Q: What chemical problem does this site on a glycosyltransferase from Micrococcales pose for a minibinder?

A: Its mostly helical surface mixes greasy and aromatic side chains with lysines and arginines, so a binder has to cover nonpolar patches while accommodating positive charge. All structures and binding effects here are computed, and none has been tested experimentally.

Q: The target sequence is: MIAKAKVVIVQPYVPTYRVAFFERLRDKLAAENIECLVAAGAPAVNQAKRGDAAQENWVLQVDNKSLSVRGKSIGLGYRRLPWKEADAVILGLEGTSLPVYQALMTRRRTGTRVGLWGHVRPYVTNGNKADLWLEKKQMMNADRIFAYTPGGHNYAVSAGISSSKVTTVMNSIDTAALERARNELTQEVIAQYAREYGINPDKAICFIGGLDESKRISFLREALNELWLKDPSIRLLVGGDGPQKCLLRAAVERGQVVDMGYMNVRQKALAMSASRCVAMPGRIGLVAVDSLVMNRPVVTTNWPYHAPEAEYLVEGQSRHTSADNPHAFASALLRVVASTETVQSFDYPTLEEMVENFASGILNMMRA

The starting binder is: MKFIIVFRYDKDYTLSEVLEFVEFIKFMFSSDGKKVKVVIKKVDDDDDDVDDDDDDDDDDDGDYKVFVYIEN

Co-folded model of the target and the binder:
Amino acid sequence: MIAKAKVVIVQPYVPTYRVAFFERLRDKLAAENIECLVAAGAPAVNQAKRGDAAQENWVLQVDNKSLSVRGKSIGLGYRRLPWKEADAVILGLEGTSLPVYQALMTRRRTGTRVGLWGHVRPYVTNGNKADLWLEKKQMMNADRIFAYTPGGHNYAVSAGISSSKVTTVMNSIDTAALERARNELTQEVIAQYAREYGINPDKAICFIGGLDESKRISFLREALNELWLKDPSIRLLVGGDGPQKCLLRAAVERGQVVDMGYMNVRQKALAMSASRCVAMPGRIGLVAVDSLVMNRPVVTTNWPYHAPEAEYLVEGQSRHTSADNPHAFASALLRVVASTETVQSFDYPTLEEMVENFASGILNMMRA
Amino acid sequence: MKFIIVFRYDKDYTLSEVLEFVEFIKFMFSSDGKKVKVVIKKVDDDDDDVDDDDDDDDDDDGDYKVFVYIEN
């Protein structure tokens, strides 16, 4: 029997929301006679507090040491390369990550194919010139680039990377699970949920995400103060937790915010179905896909540090963007809540589409 | 343009392994008009501007730092 080709995907850790993606990717590659393993470590201390790290039998456990410098995590190298006998390895695109250079050294020595998976474009940073230069060098020396979204794809090409080696993944969530939860909800179930929490779905908005600096909770607080003066009947359902939760205390005490804590898939579907829109004045990431699946627009600002998935939103339809101040944001929320416009079904990248794109990229990277 | 890149090697790496990385970095980062200078320092040289690696923790001591200077 001819040995299977082997691909190793290196991750810092495997979050629960990625499990379905990796399982389906592994199945699709197995049908092509490719064994796919995920090499991952334990989550960092702040990530471990969520308790969302997956433990799966297809995960190759590795000691993924890192160094934190001014809040930036810098990956230390592997003493034992998790891709040592693999035909291909895929790692995160990160200019100062020693494992990336170890993989590129392996490529030069043995011909192991190297893929780099990332944002590519500097979405969430100002684009430090040194980092961009390093990442361009990494991309030029890799076999394939797995860009999260079209914006990253186009950035790589504009920087001189051949389009023939760039795969657009269309980064997503387990859309099948959210679709099932959505399809199980009836108007009666949604109405009962609203009564249980004392909310009016015609006057509710939601926020789903970590309550941390990247989500601009202090900005949200100020916008909630503006909104309270304009229409105190509007309620915000908050799904999440984090170090800035305390900034919302006054709004919770006055009954403006309903603090729901962590939301599983069903709870997320309920909260979004009981709301007119999603309020996100900070970083829009994968919540863009949640909002599209649930046919609920996102209200946000022209703040420049959104994640790549914000590209999936369409201005005036699935996205309503205000000027970047709390008064303008509160005014946008009021307008969207009051709107009588019929919500249309939104397009979104599915989990299956992401799997197909990624698998195609792997097959192209390995083909001679 | 000038910038400095710092890589940190765990104490389990030999100097020979670090030097192989350095030769690869010089090869990879060489380009038209760019000068690449690499300085290797052992952690016990007390370069204290990098991070909190000065503890008596064995994982944080005895490592190599590789400074890569890139300029026109």

Each design makes swaps in the parent, the best binder so far. What about asparagine in place of Asp59?

A: Asp59, in the binder's second helix, has no lasting contact with the target. The design ranks better and becomes the parent. Asn59 makes no steady contact either. The binder's Ile4 gains the target's Leu134 while its Phe3 loses Ala130, but that hardly explains the gain.

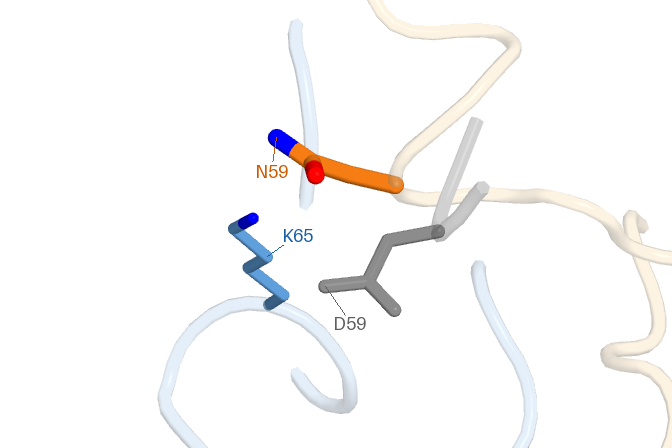
Asparagine in place of Asp59 with the target's Lys65; close-ups show old side chains in gray, new ones in orange and target residues in blue. These views use one predicted model apiece and draw its polar contacts as dashes; a bond that most other predictions lack is treated as absent in the text.

Q: Glutamate in place of Asp49?

A: This loop aspartate has no regular partner on the target. The swap is computed to be unfavorable, and the parent stays. Glu49 finds no partner either, and small contact shifts elsewhere leave the cause unclear.

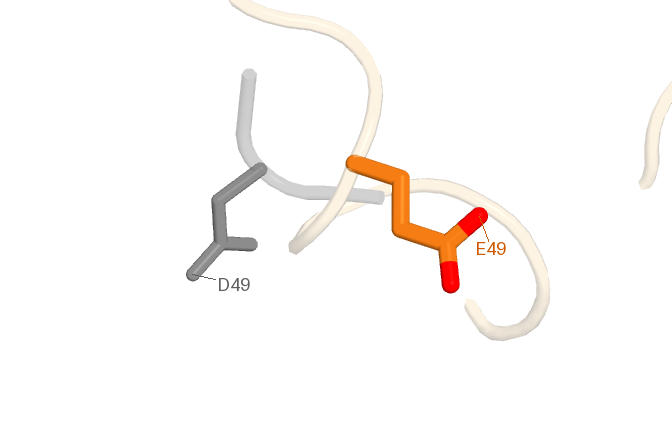
Glutamate in place of Asp49, with no target residue close enough to draw.

Q: Leucine in place of Asp60?

A: Asp60, in the second helix, does not engage the target. Leucine is predicted to be severely damaging and is dropped. It makes no steady contact itself, so the interface offers little explanation.

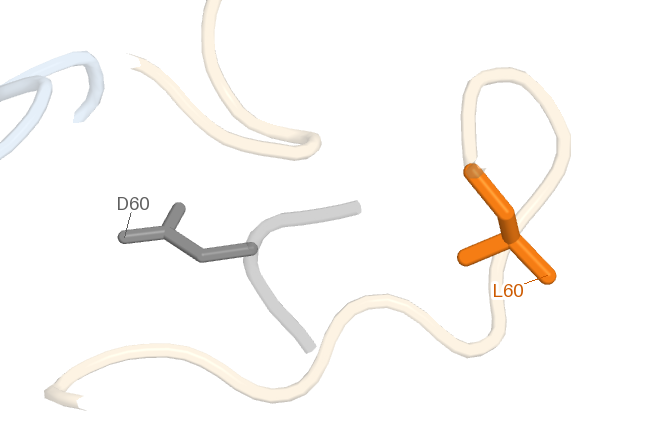
Leucine in place of Asp60, with no target residue in range.

Q: Valine in place of Asp53?

A: This loop residue only grazes the target's Arg70. The design ranks worse and is set aside. Val53 has no stable contact, while the binder's Asp12 gains a salt bridge to the target's Arg80. These changes do not account for the loss.

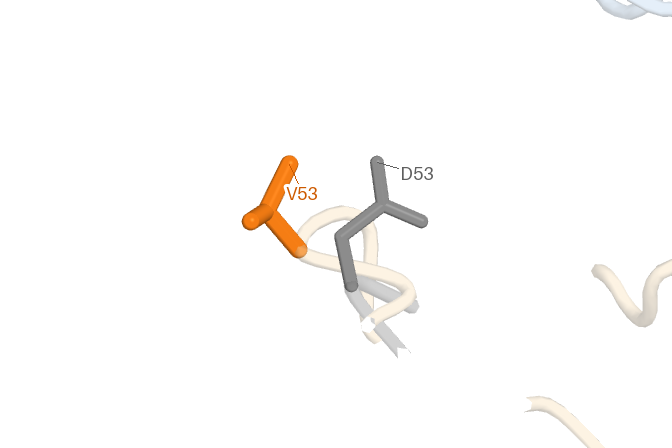
Valine in place of Asp53, with no target residue near enough to show.

Q: What about proline in place of Arg8, phenylalanine in place of Tyr9 and glutamate in place of Asp49?

A: In the first strand, Arg8 makes backbone hydrogen bonds with the target's Ser73 and Gly75, and Tyr9 rests on its Leu98. Asp49 has no partner. The combination is predicted to be advantageous and becomes the parent. Pro8 meets the target's Ile74, Phe9 keeps Leu98, and Glu49 stays unengaged. Since Glu49 alone was unfavorable, the strand swaps may help by suiting those nonpolar neighbors, though neither is isolated.

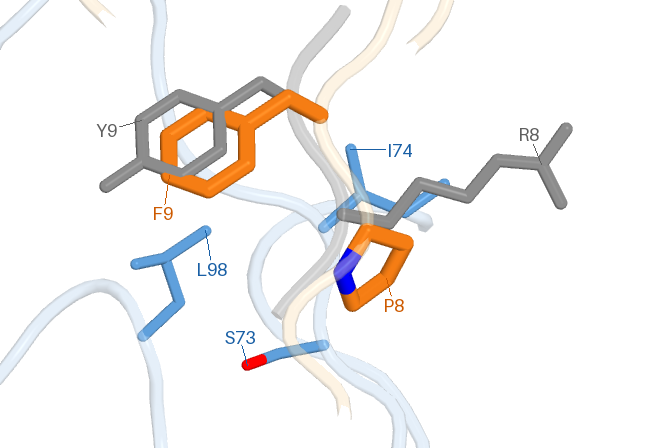
Proline in place of Arg8 and phenylalanine in place of Tyr9, with the target's Ser73, Ile74 and Leu98.

Q: Aspartate in place of Ile5, glutamine in place of Glu17 and tryptophan in place of Phe24?

A: Ile5, in the first strand, touches the target's Leu134. From the first helix, Glu17 meets the target's Tyr78, and Phe24 covers its Leu104, Met105 and Arg108. By the model, this design is far less likely to bind, so the parent stands. No reliable pose emerges. Charge against a leucine or an oversized ring could be responsible, but the swaps cannot be separated.

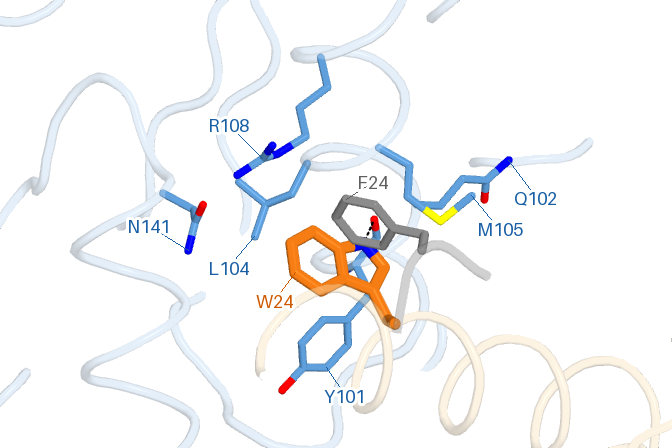
Tryptophan in place of Phe24, with target residues including Leu104, Met105 and Arg108.

Q: Phenylalanine in place of Met28?

A: Met28, in the first helix, lies against the target's Tyr101, Leu104, Lys137, Gln138 and Asn141, and its backbone hydrogen-bonds to Lys137. The swap is predicted to stabilize the complex and is carried forward. Phe28 keeps all these contacts except Gln138, and the binder's Asp32 now reaches Lys137. A rigid ring probably fills this spot better than a flexible chain.

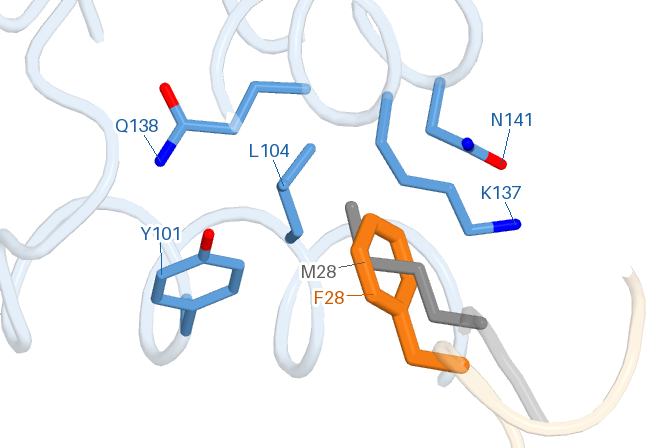
Phenylalanine in place of Met28, with the target's Tyr101, Leu104, Lys137, Gln138 and Asn141.

Q: Aspartate in place of Glu20?

A: Glu20, in the first helix, forms a salt bridge with the target's Arg109. The swap is predicted to be tolerated without gain, leaving the parent unchanged. The shorter Asp20 touches Arg109 but loses the bridge, which suggests that this pairing adds little.

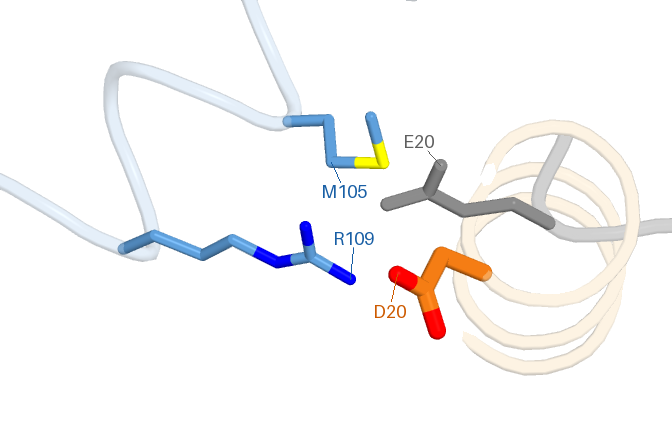
Aspartate in place of Glu20, with the target's Met105 and Arg109.

Q: Glutamate in place of Ser31?

A: Ser31, late in the first helix, hydrogen-bonds to the target's Lys137. The design ranks about level with the parent, which is retained. Glu31 makes a salt bridge to that lysine, perhaps gaining only enough to pay for shedding water.

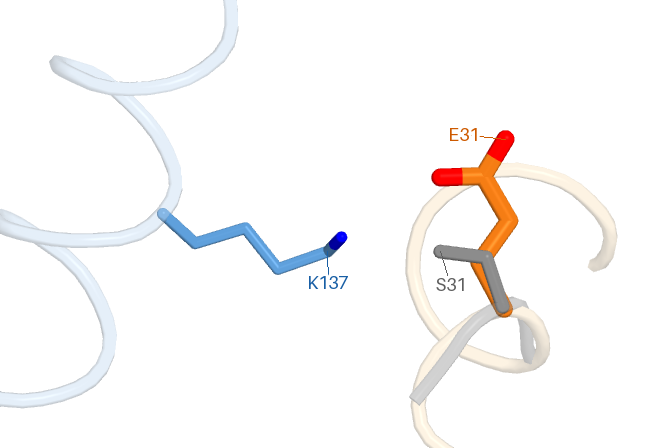
Glutamate in place of Ser31, with the target's Lys137.

Q: Tryptophan in place of Tyr13, aspartate in place of Glu20 and methionine in place of Ile25?

A: Tyr13, in a loop, hydrogen-bonds to the backbone of the target's Leu76. Glu20 pairs with the target's Arg109, and Ile25, in the first helix, sits on its Tyr101. The set is computed to be unfavorable and is not kept. Trp13 trades the hydrogen bond for packing along the target's Gly77, Tyr78 and Arg79. Asp20 loses its bridge, and Met25 keeps Tyr101, though the binder's Phe21 loses it. Asp20 alone was neutral, so suspicion falls on the other swaps.

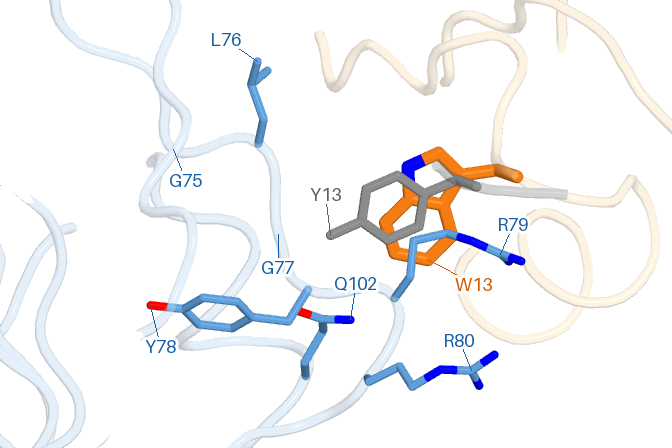
Tryptophan in place of Tyr13, with the target's Gly75 through Arg80 and Gln102.

Q: Isoleucine in place of Phe24?

A: The ring spans the target's Tyr101, Leu104, Met105 and Arg108. Isoleucine is predicted to destabilize the complex greatly and is rejected. The model cannot place this binder with confidence. Greasiness alone seems insufficient, perhaps because a short, branched side chain cannot cover the patch.

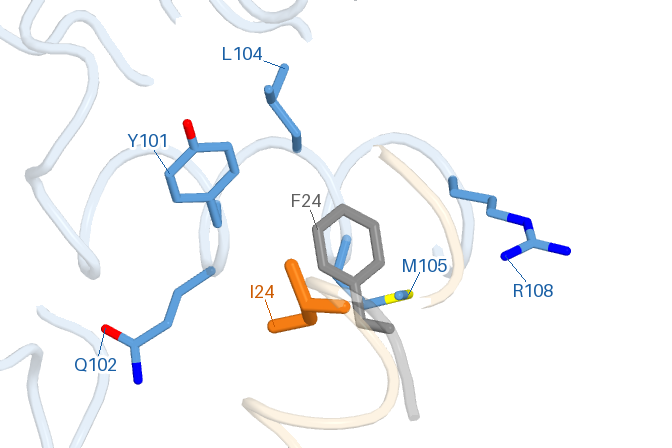
Isoleucine in place of Phe24, with the target's Tyr101, Gln102, Leu104, Met105 and Arg108.

Q: Tyrosine in place of Phe7, isoleucine in place of Pro8 and alanine in place of Glu17?

A: Phe7, in the first strand, contacts the target's Leu98 and Tyr101. Pro8 now only skims the target, and Glu17 forms a salt bridge with its Arg80. This design ranks below the parent and is discarded. Tyr7 keeps the packing and hydrogen-bonds to the backbone of the target's Thr96, Ile8 brushes its Leu76, and Ala17 loses contact. The missing bridge may outweigh the new bond, but no swap is isolated.

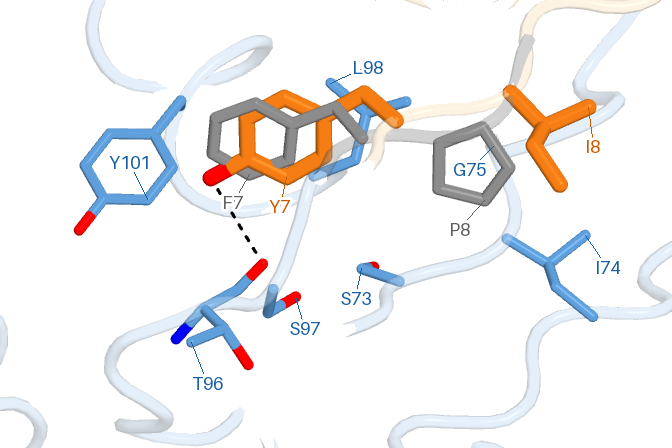
Tyrosine in place of Phe7 and isoleucine in place of Pro8, with target residues including Ile74, Thr96, Leu98 and Tyr101.

Q: Glutamate in place of Ile25?

A: Ile25 leans on the target's Tyr101. Glutamate is computed to be strongly unfavorable, so isoleucine stays. No trustworthy pose results, plausibly because a charge would be buried among nonpolar groups.

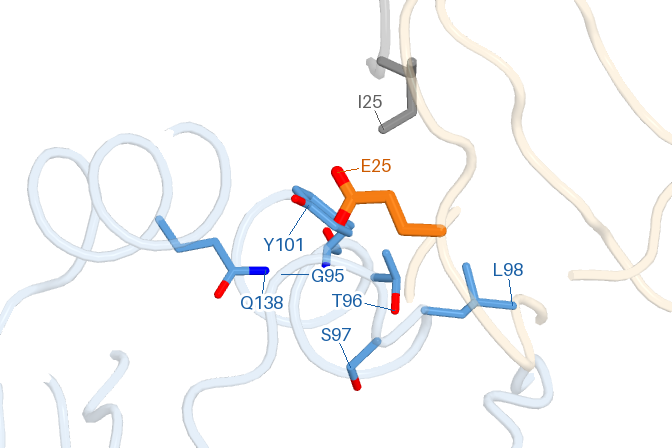
Glutamate in place of Ile25, with target residues including Leu98 and Tyr101.

Q: Lysine in place of Phe24?

A: Here again the ring covers the target's Tyr101, Leu104, Met105 and Arg108. The design ranks far worse, and the parent holds. The binder shifts, and Lys24 keeps only Met105 while approaching the target's positive Arg109. Lost packing and charge repulsion probably both contribute.

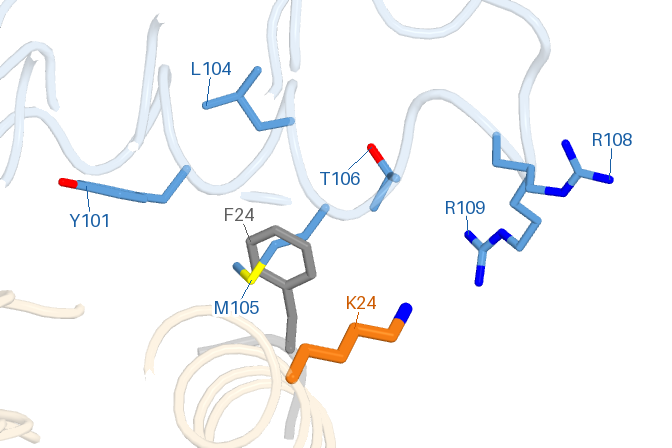
Lysine in place of Phe24, with target residues including Met105, Arg108 and Arg109.

Q: Methionine in place of Phe9, isoleucine in place of Glu17 and leucine in place of Phe24?

A: Phe9 touches the target's Leu98, Glu17 pairs with its Arg80, and Phe24 occupies the patch around its Met105. Together the swaps are predicted to be highly damaging, and none is kept. The pose becomes uncertain. Losing the Phe24 ring is a plausible cause, given the single swaps there, though the others may contribute.

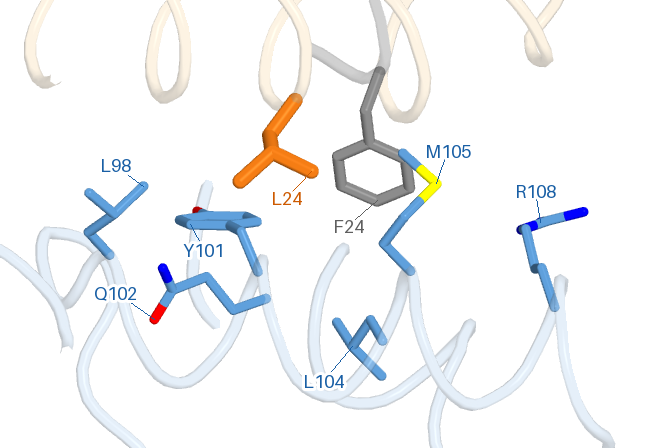
Leucine in place of Phe24, with target residues including Tyr101, Leu104, Met105 and Arg108.

Q: Aspartate in place of Glu20, arginine in place of Glu23 and leucine in place of Phe28?

A: Glu20 pairs with the target's Arg109, Glu23 in the same helix has no partner, and Phe28 meets the target's Tyr101, Leu104, Lys137 and Asn141. The model makes this design less likely to bind, so the parent remains. Asp20 loses the bridge, Arg23 stays unengaged, and Leu28 retains only Tyr101 and Asn141. Reduced packing may be the cause, although added positive charge could also matter.

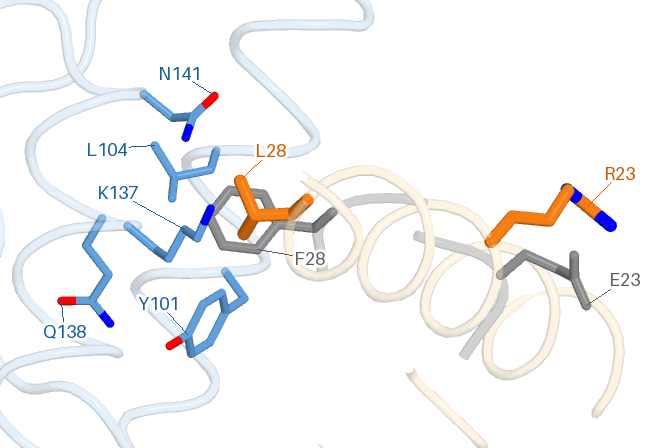
Leucine in place of Phe28 and arginine in place of Glu23, with target residues including Tyr101, Leu104 and Lys137.

Q: Leucine in place of Phe3, leucine in place of Pro8 and valine in place of Ile70?

A: Phe3, in the first strand, covers the target's Ala130, Trp133 and Leu134. Pro8 makes only glancing contact, and Ile70, in the third strand, touches Trp133. The effect is computed to be neutral, and the parent stays. Leu3 loses contact, Leu8 gains the target's Leu76, and Val70 keeps Trp133. Gains and losses may cancel.

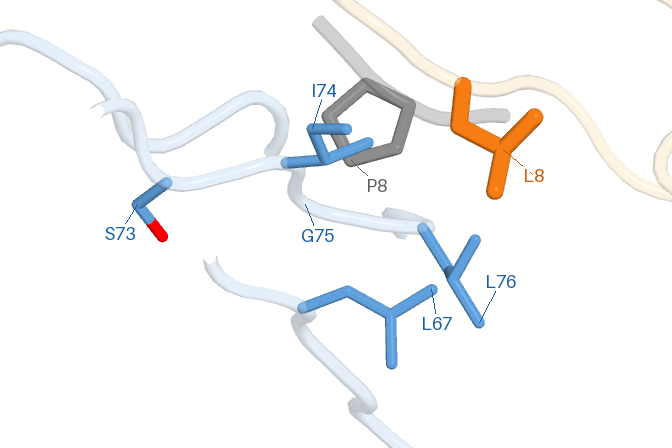
Leucine in place of Pro8, with the target's Leu67 and Ser73 through Leu76.

Q: Which design comes out best?

A: The one carrying Pro8, Phe9, Phe28, Glu49 and Asn59. It ranks far better than the start and has a confidently predicted interface.

Its sequence is: MKFIIVFPFDKDYTLSEVLEFVEFIKFFFSSDGKKVKVVIKKVDDDDDEVDDDDDDDDNDDGDYKVFVYIEN

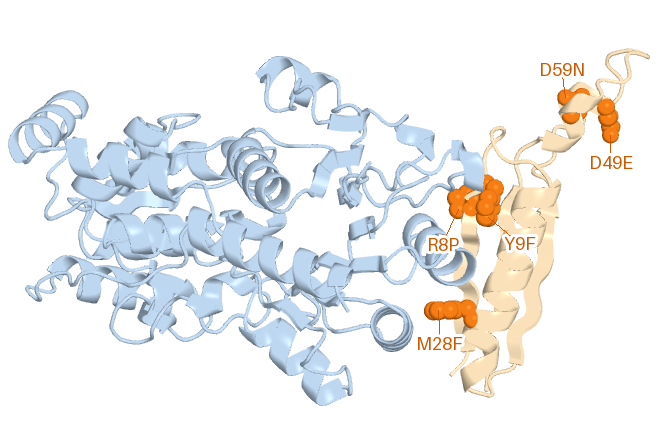
The final complex, with the target pale blue, the binder pale orange and side chains that differ from the start as orange spheres.

Q: What does this target want from a binder?

A: The predictions favor a nonpolar helix face against the target's Tyr101, Leu104 and Met105. Binder positions 24 and 28 do best with phenylalanine, and 25 with isoleucine. The binder's Phe7, Phe9, Phe21 and Phe29 extend the modeled packing across the target's Leu98, Tyr101 and Trp133, though none is tested alone.

At the rim, the binder's Glu17, Glu20 and Ser31 meet the target's Arg80, Arg109 and Lys137, but removing the bridge at 20 or adding one at 31 makes little computed difference. The predictions argue against charge at 24 or 25, against an aliphatic replacement for Phe24, and against greasy swaps at Asp53 or Asp60, even though those two lie outside the main interface.